A glutamine set among leucines, on a helix near the end of the chain, marks this site on a bacterial MIP18 family-like domain-containing protein. The binder is an antibody Fv. All structures and binding effects described here are computed, not measured.

Target sequence: MEEKLMRALHEVLDPEYPVNVVDLGLVRGVAYDKGKARVRLTFTSLGCPCTEIIKEDIRNRLLQVEGVQEVEIEEVFEPWSAEDISPKGRLILLQLGVT

Starting binder: VH: QVQLPESGPRLVKPSETLSLTCSVSGESISNRLNLFTWIRQHPGKGLEWIGNINASGITLYSPSLKTRLTISIDTSKNQFYLRLNSATAADTAVYYCARSLIILSPDGSDLTLKVVWGQGTTVTVSS VL: DIVMTQSPLSLPVTPGEPASISCRSSQSLELSEGLYVLDWYLQKPGQSPQLLIYLASTRASGVPDRFSGSGSGTYFTLKISRVEAEDVGVYYCMQQTSSGVTFGQGTKVEIK

Modelled complex:
């Protein structure tokens, strides 16, 4: 189940960049228990003011996963740095001209 | 299915502007994961990168050409363009356009690169 | 400026034999841990270049599995396990970084 949730999260894009929230390093954990999906989410200092948009997009996407009836999103105070961006995310940002 | 014909004047006089158009058919160029590139090949020589532009209009130019070079894109016409000012005989070459596209699997686990080149057009700079 | 140096520049081969082409960069090409935007192209006589390998080791769609790429850092290799007559042409390595794109000088592969 947790693998299905992570795959689904790859479809949730950042509002400014066509890079998903997992490849940006925003997702810090995912769990599933008895129909409830839990997502631990951090945010960058890259100037993405759209916290509520990202949370709503995550919620809407995960509710489409079979077996998910409820989504809980926990904002965590874990530091984010550019090193958290996945290799795939860095390749996409290179093509977009973002360094 | 995707084709990238290059077009423009085949003869350019010294000091004039070399202008080429790449017309993309078979797909829209508005996908933000497109990268559009101009490359040239001098007679009997290897490939030389000129510059690229993405779907959002962000450019990167070869340092040796940067002061004379403009690359632009018009998504409504499905075209991108090369302008090279102050042409000299050293600019005589076959000019290619190319499109690279990053394709992500639906679950984001796989990445594929698709690349298409035009057939090339010969531009001669001569008086 | 990242300089790409290929070796050899000319490679006569006998069909059925292996072939190997190297490409060396003046700077590390690492974009991220283990990720290199280092591509290999083949330009067959009279044709536009075609992509063989991208990201140092990934075969492009439709490319036969006799072609393989490897390498890291500043040194990369294209191998053809059994050369066929249709493999003749000029092979180029190409790097892409935030500073731009450069090609190697090319390696001409011919049947002897």
């Amino acid at each position: 189940m947790e693998e299905k949730l992570m795959r689904a999260l790859h479809e949730v894009l950042d509002p400014e960049y066509p890079v998903n929230v997992v490849d940006l390093g925003l997702v810090r954990g995912v769990a599933y228990d008895k129909g409830k999906a839990r997502v631990r989410l951090t945010f960058t200092s890259l100037g993405c003011p759209c916290t509520e948009i990202i949370k709503e997009d995550i919620r809407n996407r995960l509710l489409q996963v079979e077996g998910v009836q409820e989504v809980e999103i926990e904002e965590v105070f874990e530091p984010w740095s550019a090193e958290d961006i996945s290799p795939k995310g860095r390749l996409i940002l290179l093509q977009l001209g973002v360094t | 299915q995707v084709q990238l014909p290059e077009s423009g004047p085949r003869l350019v006089k010294p000091s004039e502007t070399l202008s080429l158009t790449c017309s993309v058919s078979g797909e829209s160029i508005s996908n933000r994961l497109n990268l559009f590139t101009w490359i040239r090949q001098h007679p009997g020589k290897g490939l030389e990168w000129i510059g690229n532009i993405n779907a959002s209009g962000i450019t990167l130019y070869s340092p040796s050409l940067k002061t004379r070079l403009t690359i632009s894109i018009d998504t409504s016409k499905n075209q991108f363009y090369l302008r090279l000012n102050s042409a000299t005989a050293a600019d005589t070459a076959v000019y290619y356009c190319a499109r690279s596209l990053i394709i992500l699997s639906p679950d984001g686990s796989d990445l594929t690169l698709k690349v298409v080149w035009g057939q090339g057009t010969t531009v001669t700079v001569s008086s | 400026d990242i300089v790409m140096t290929q070796s050899p520049l000319s490679l006569p081969v006998t069909p059925g034999e292996p072939a190997s082409i190297s490409c060396r960069s003046s700077q590390s090409l690492e974009l991220s841990e283990g990720l290199y935007v280092l591509d290999w192209y083949l330009q067959k006589p009279g044709q536009s270049p075609q992509l063989l390998i991208y990201l140092a080791s990934t075969r492009a769609s439709g490319v036969p599995d006799r072609f393989s790429g490897s390498g890291s850092g500043t040194y990369f290799t294209l191998k053809i396990s059994r050369v066929e007559a249709e493999d003749v042409g000029v092979y180029y390595c190409m790097q892409q970084t935030s500073s731009g794109v450069t090609f190697g000088q090319g390696t001409k592969v011919e049947i002897k």

Binder residues carry H: (heavy chain) or L: (light chain), target residues have no prefix, and numbering runs sequentially along each chain. At the start, the heavy chain surrounds that glutamine, Gln95, while the light chain covers Leu91 and Leu94. Each candidate is compared with the parent, the best design so far.

Is predicted binding stronger or weaker with H:Arg32→Ser? Neither; it is about equal, and the parent stays. In CDR-H1, the arginine hydrogen-bonds to the Glu16 backbone and rests against Pro18, whereas serine only grazes Leu96. Those arginine contacts seem to bring little net benefit in this parent.

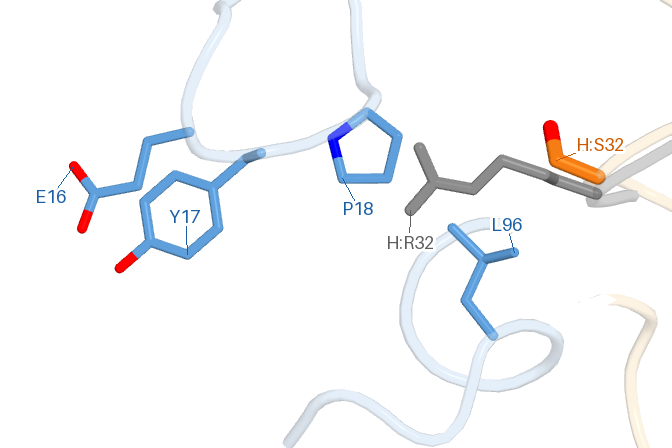
H:Arg32→Ser, with the old side chain gray, the new one orange, and target residues Glu16, Tyr17, Pro18 and Leu96 blue. Throughout, dashed lines are the polar contacts of just the one model drawn; the description keeps to bonds found in a majority of the models.

Is L:Gln96→Leu likely to harm binding? No, it is predicted to help, and this candidate becomes the parent. The CDR-L3 glutamine lies against Leu94; leucine keeps that contact and adds Gln95. A nonpolar side chain probably suits the greasy Leu94 better. Elsewhere, H:Arg32 gains backbone partners in Asp14, Pro15 and Tyr17, while H:Leu35 leaves Gln95 and H:Leu111 leaves Lys88.

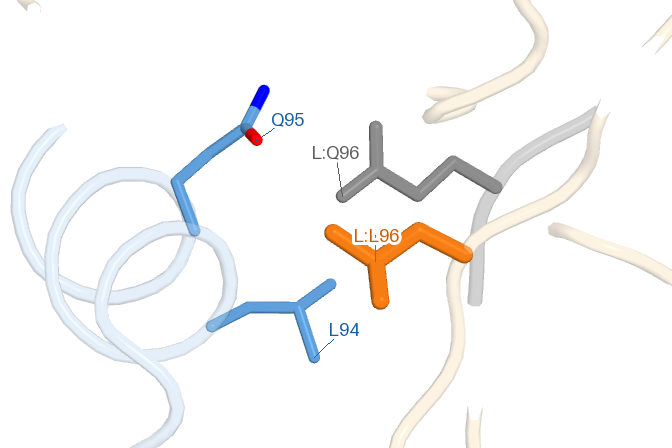
L:Gln96→Leu beside Leu94 and Gln95.

Suppose H:Asn34→Thr and H:Leu35→Asn go in together. Would that be an upgrade? Yes, a predicted upgrade, and both are kept. In CDR-H1, position 34 only brushes Leu96 either way. H:Asn35 preserves the leucine's contact with Leu96, and its amide adds a hydrogen bond to the Gln95 backbone. That bond is a plausible cause, though neither edit is tested alone.

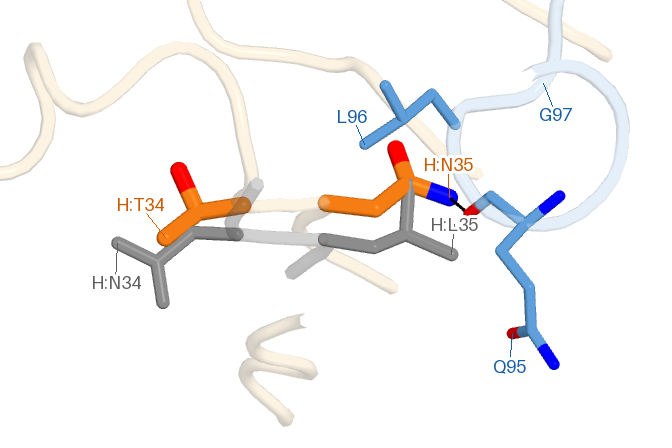
H:Asn34→Thr and H:Leu35→Asn near Gln95, Leu96 and Gly97.

Which word fits modelled binding with H:Leu111→Phe and L:Leu31→Phe: stronger or weaker? Stronger, so both carry forward. In CDR-H3, H:Phe111 extends from Leu91 to Ile92 and Gln95. In CDR-L1, L:Phe31 keeps the leucine's partners, Arg90, Leu91 and Leu94. The larger rings may cover the helix more fully, but the credit cannot be divided. Nearby, H:Ile102 and H:Leu104 lose Ile92, and H:Gly108 switches its backbone hydrogen bond from Lys88 to Asn20.

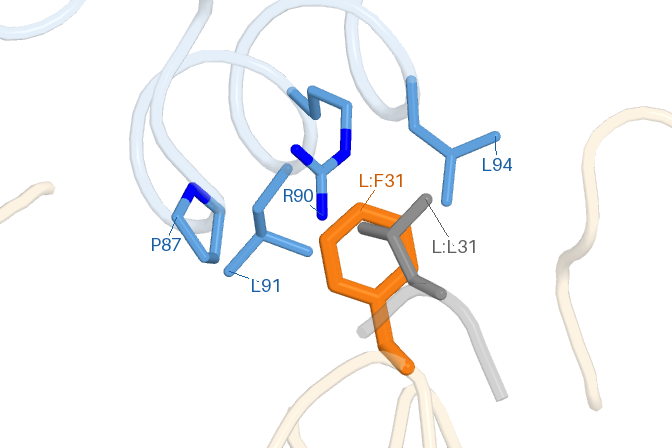
L:Leu31→Phe with Pro87, Arg90, Leu91 and Leu94.

Are H:Ser109→Thr and H:Phe111→Leu likely to be harmful together? Yes, predicted binding weakens, and both are dropped. Threonine loses the serine's backbone hydrogen bond to Lys88, and leucine holds Ile92 but releases Leu91 and Gln95. This fits a useful role for the ring, although either CDR-H3 edit could be responsible.

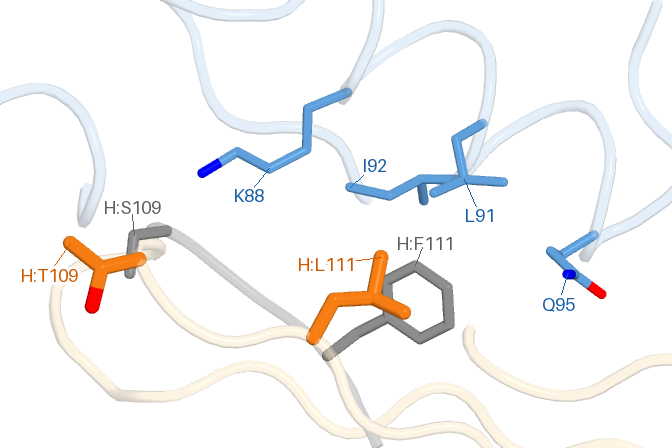
H:Ser109→Thr and H:Phe111→Leu near Lys88, Leu91, Ile92 and Gln95.

Would swapping in L:Ser98→Gln be an upgrade? No, the prediction is more of a wash, and serine stays. Both side chains merely skim Leu94 and Thr99 from CDR-L3, so the longer amide finds no new partner.

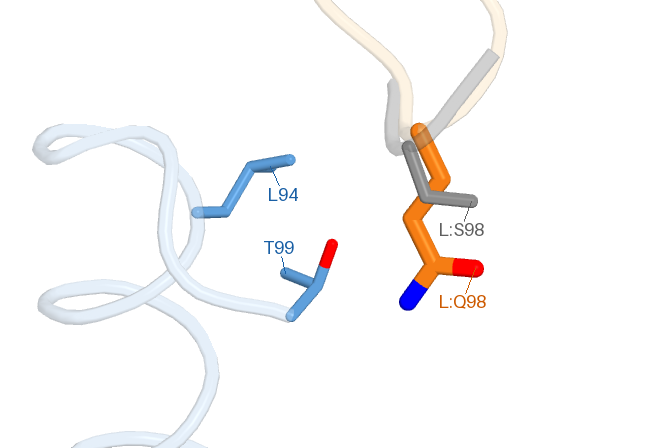
L:Ser98→Gln beside Leu94 and Thr99.

Does H:Asp107→Arg make computed binding stronger or weaker? Neither, so the parent stands. The CDR-H3 aspartate has only glancing contact with Arg7, His10 and Glu11. Arginine brings a positive charge close to Arg7, while H:Asp110 gains a salt bridge to Lys88 and H:Leu104 regains Ile92. The repulsion and the gains may cancel.

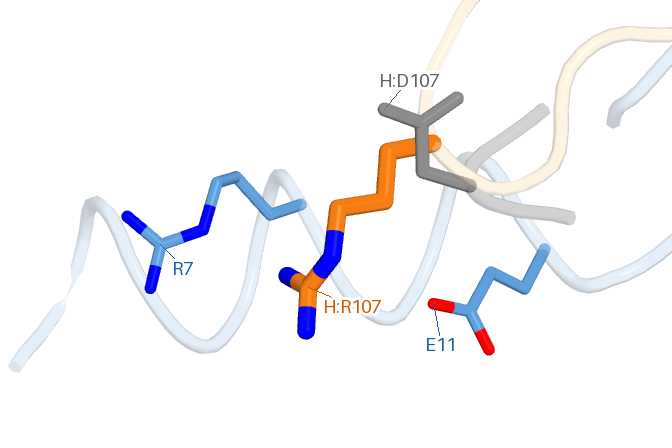
H:Asp107→Arg near Arg7 and Glu11.

Should H:Thr34→Val be expected to hurt binding? No, it is likely neutral, and is not kept. Replacing the hydroxyl with a methyl leaves the same faint contact with Leu96, suggesting that polarity matters little here. H:Asn54 gains a hydrogen bond to the Gly97 backbone without evident benefit.

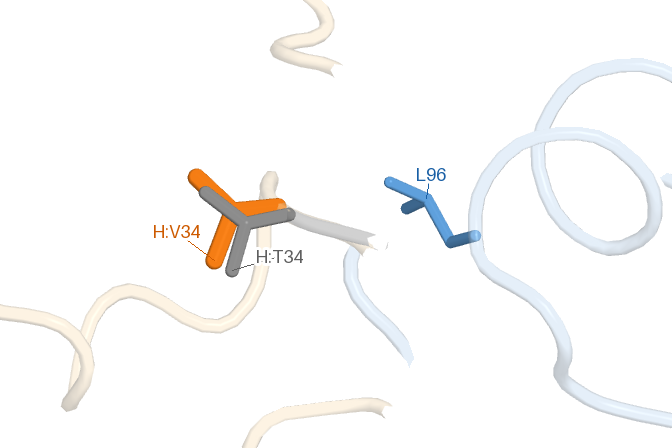
H:Thr34→Val beside Leu96.

Suppose a candidate carries H:Arg32→Val and H:Ser109→Ile. Is that an upgrade? No, a predicted downgrade, and the parent stays. Valine still meets Pro18 but cannot make the arginine's hydrogen bonds to the backbone of Asp14, Pro15 and Glu16. Isoleucine trades the serine's backbone bond to Lys88 for contact with His10, and H:Phe111 loses Gln95. Since an earlier parent tolerates serine at position 32, the missing arginine cannot simply take the blame.

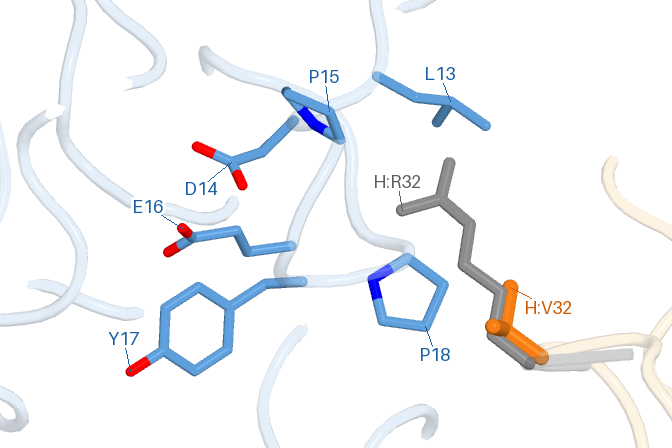
H:Arg32→Val beside the target stretch from Leu13 to Pro18.

With H:Leu33→Arg and H:Asn35→His, is predicted binding stronger or weaker? About equal, and neither edit is kept. Arginine leans on Pro18 as leucine does. Histidine retains the bond to the Gln95 backbone and the contact with Leu96, adding Gly97. Both replacements appear to fill the old roles, though neighbouring H:Arg32 loses Asp14 and Pro18.

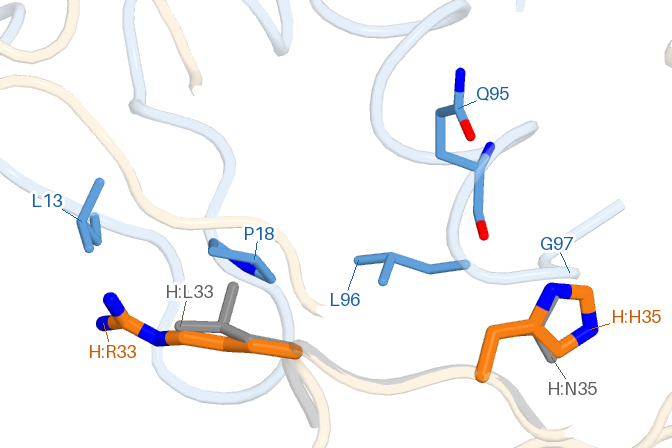
H:Leu33→Arg and H:Asn35→His with Leu13, Pro18, Gln95, Leu96 and Gly97.

Is H:Pro106→Lys likely to damage binding? No, it is modelled as neutral, and proline remains. From CDR-H3, lysine settles against Glu11, which proline hardly reaches. Despite the opposite charges, no salt bridge appears, which may be why closer contact earns nothing.

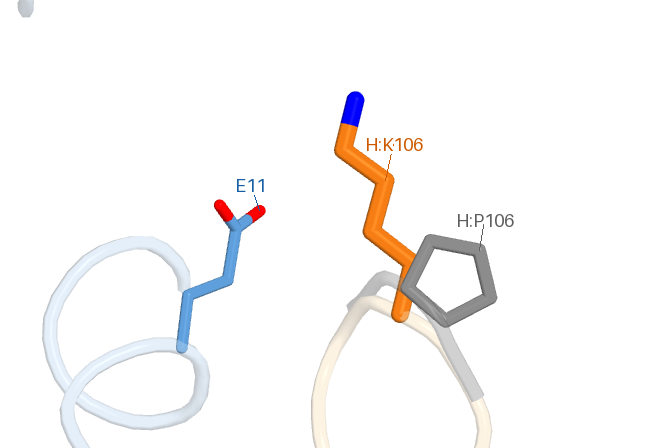
H:Pro106→Lys beside Glu11.

Would H:Gly108→Asn be an upgrade? Yes, predicted binding improves, and this candidate becomes the parent. Glycine offers only a backbone hydrogen bond to Asn20. Asparagine keeps it, bonds to the His10 backbone and nestles against Leu13 and Asn20. Along CDR-H3, H:Ser109 exchanges its bond to Lys88 for one to Asp23, H:Asp110 forms a salt bridge with Lys88, and H:Leu104 moves from Leu13 to Ile92. The new amide plausibly anchors the loop.

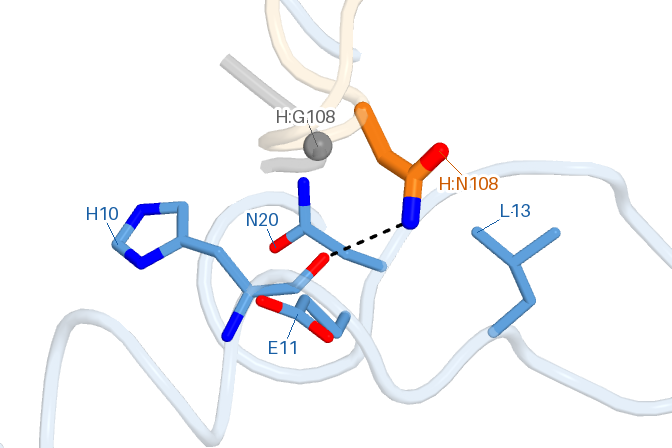
H:Gly108→Asn among His10, Glu11, Leu13 and Asn20.

Stronger or weaker: which describes computed binding after H:Leu60→Asn? Neither, and leucine stays. This CDR-H2 position goes from no lasting contact to a hydrogen bond with the Gly97 backbone. The bond may only repay the cost of taking those polar groups out of water.

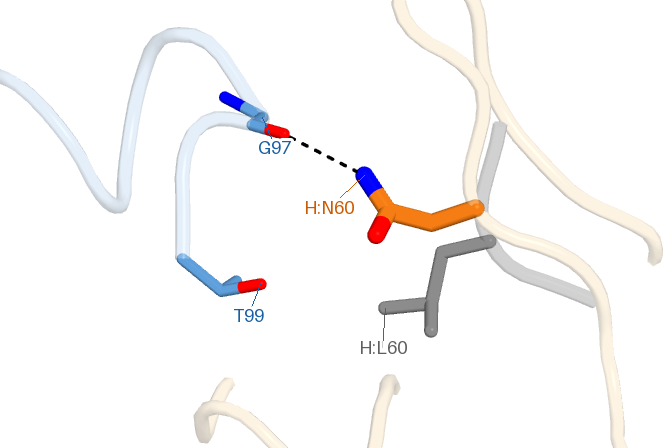
H:Leu60→Asn near Gly97 and Thr99.

Is L:Ser98→Trp likely to be harmful? No, it is predicted to be neutral, and the parent is unchanged. Serine now rests on Thr99, while tryptophan also spreads over Leu93, Leu94, Gly97 and Val98. The contacts do not explain why that extra coverage brings no gain.

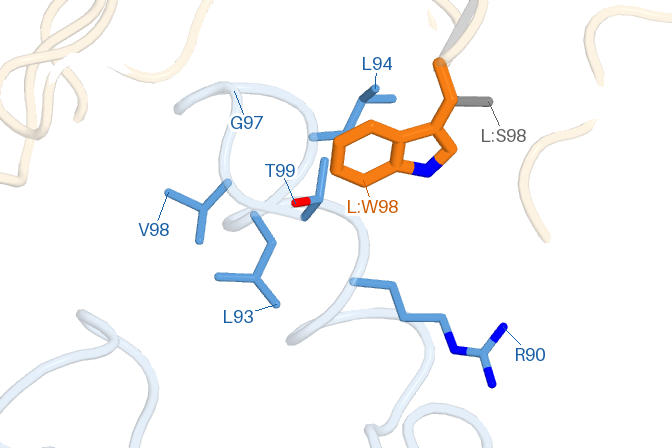
L:Ser98→Trp with Arg90, Leu93, Leu94, Gly97, Val98 and Thr99.

Suppose H:Asn108→Gly and L:Phe31→Gln are swapped in. Would binding improve? No, this is a large predicted downgrade, and both are discarded. Glycine gives up the bonds to His10 and Asn20 and the contact with Leu13; the neighbouring Asp23 bond and Lys88 salt bridge vanish too. Glutamine keeps Leu94 but loses Arg90 and Leu91. Loosening two parts of the interface at once probably explains the size of the drop, though each edit's share is unknown.

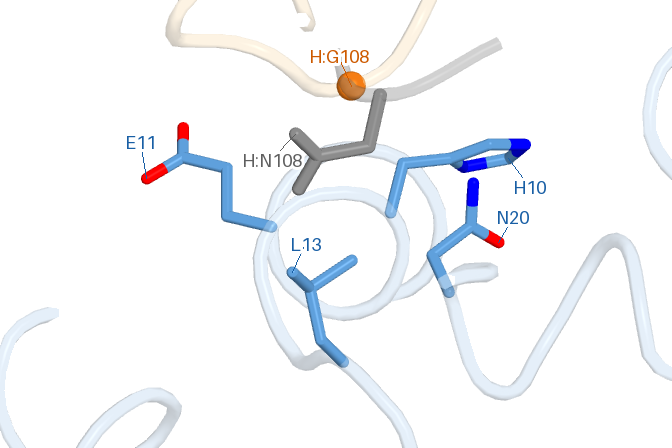
H:Asn108→Gly among His10, Glu11, Leu13 and Asn20.

The best design overall combines H:Asn34→Thr, H:Leu35→Asn, H:Gly108→Asn, H:Leu111→Phe, L:Leu31→Phe and L:Gln96→Leu. It is predicted to bind far better than the start, with a confidently modelled interface.

Final binder: VH: QVQLPESGPRLVKPSETLSLTCSVSGESISNRLTNFTWIRQHPGKGLEWIGNINASGITLYSPSLKTRLTISIDTSKNQFYLRLNSATAADTAVYYCARSLIILSPDNSDFTLKVVWGQGTTVTVSS VL: DIVMTQSPLSLPVTPGEPASISCRSSQSLEFSEGLYVLDWYLQKPGQSPQLLIYLASTRASGVPDRFSGSGSGTYFTLKISRVEAEDVGVYYCMQLTSSGVTFGQGTKVEIK

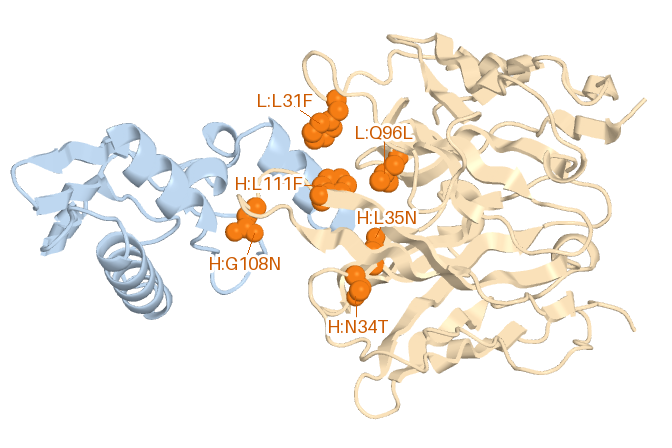
The final complex, with the target pale blue, the binder pale orange and side chains that differ from the start as orange spheres.

Against this target, the predictions favor nonpolar cover for the helix bearing Leu91, Ile92, Leu94 and Gln95. L:Leu96 helps as a single edit, and the aromatic H:Phe111 and L:Phe31 help as a pair, alongside the unchanged H:Ile102 and H:Leu104.

Where target backbone is within reach, they favor hydrogen-bonding side chains, most clearly H:Asn108 between His10 and Asn20, supported by H:Ser109 at Asp23 and the acidic H:Asp110 at Lys88. H:Arg32 bonds to the backbone from Asp14 to Glu16, though its own worth is uncertain. Asparagine or histidine appears to suit heavy position 35, but its bond to Gln95 is absent from the final model.

The changes to avoid come in pairs: a β-branched residue in place of H:Ser109 together with loss of H:Phe111 or H:Arg32, and above all removal of the H:Asn108 side chain together with a polar replacement for L:Phe31. Extra contact at heavy positions 60 and 106 or light position 98 brings no predicted reward.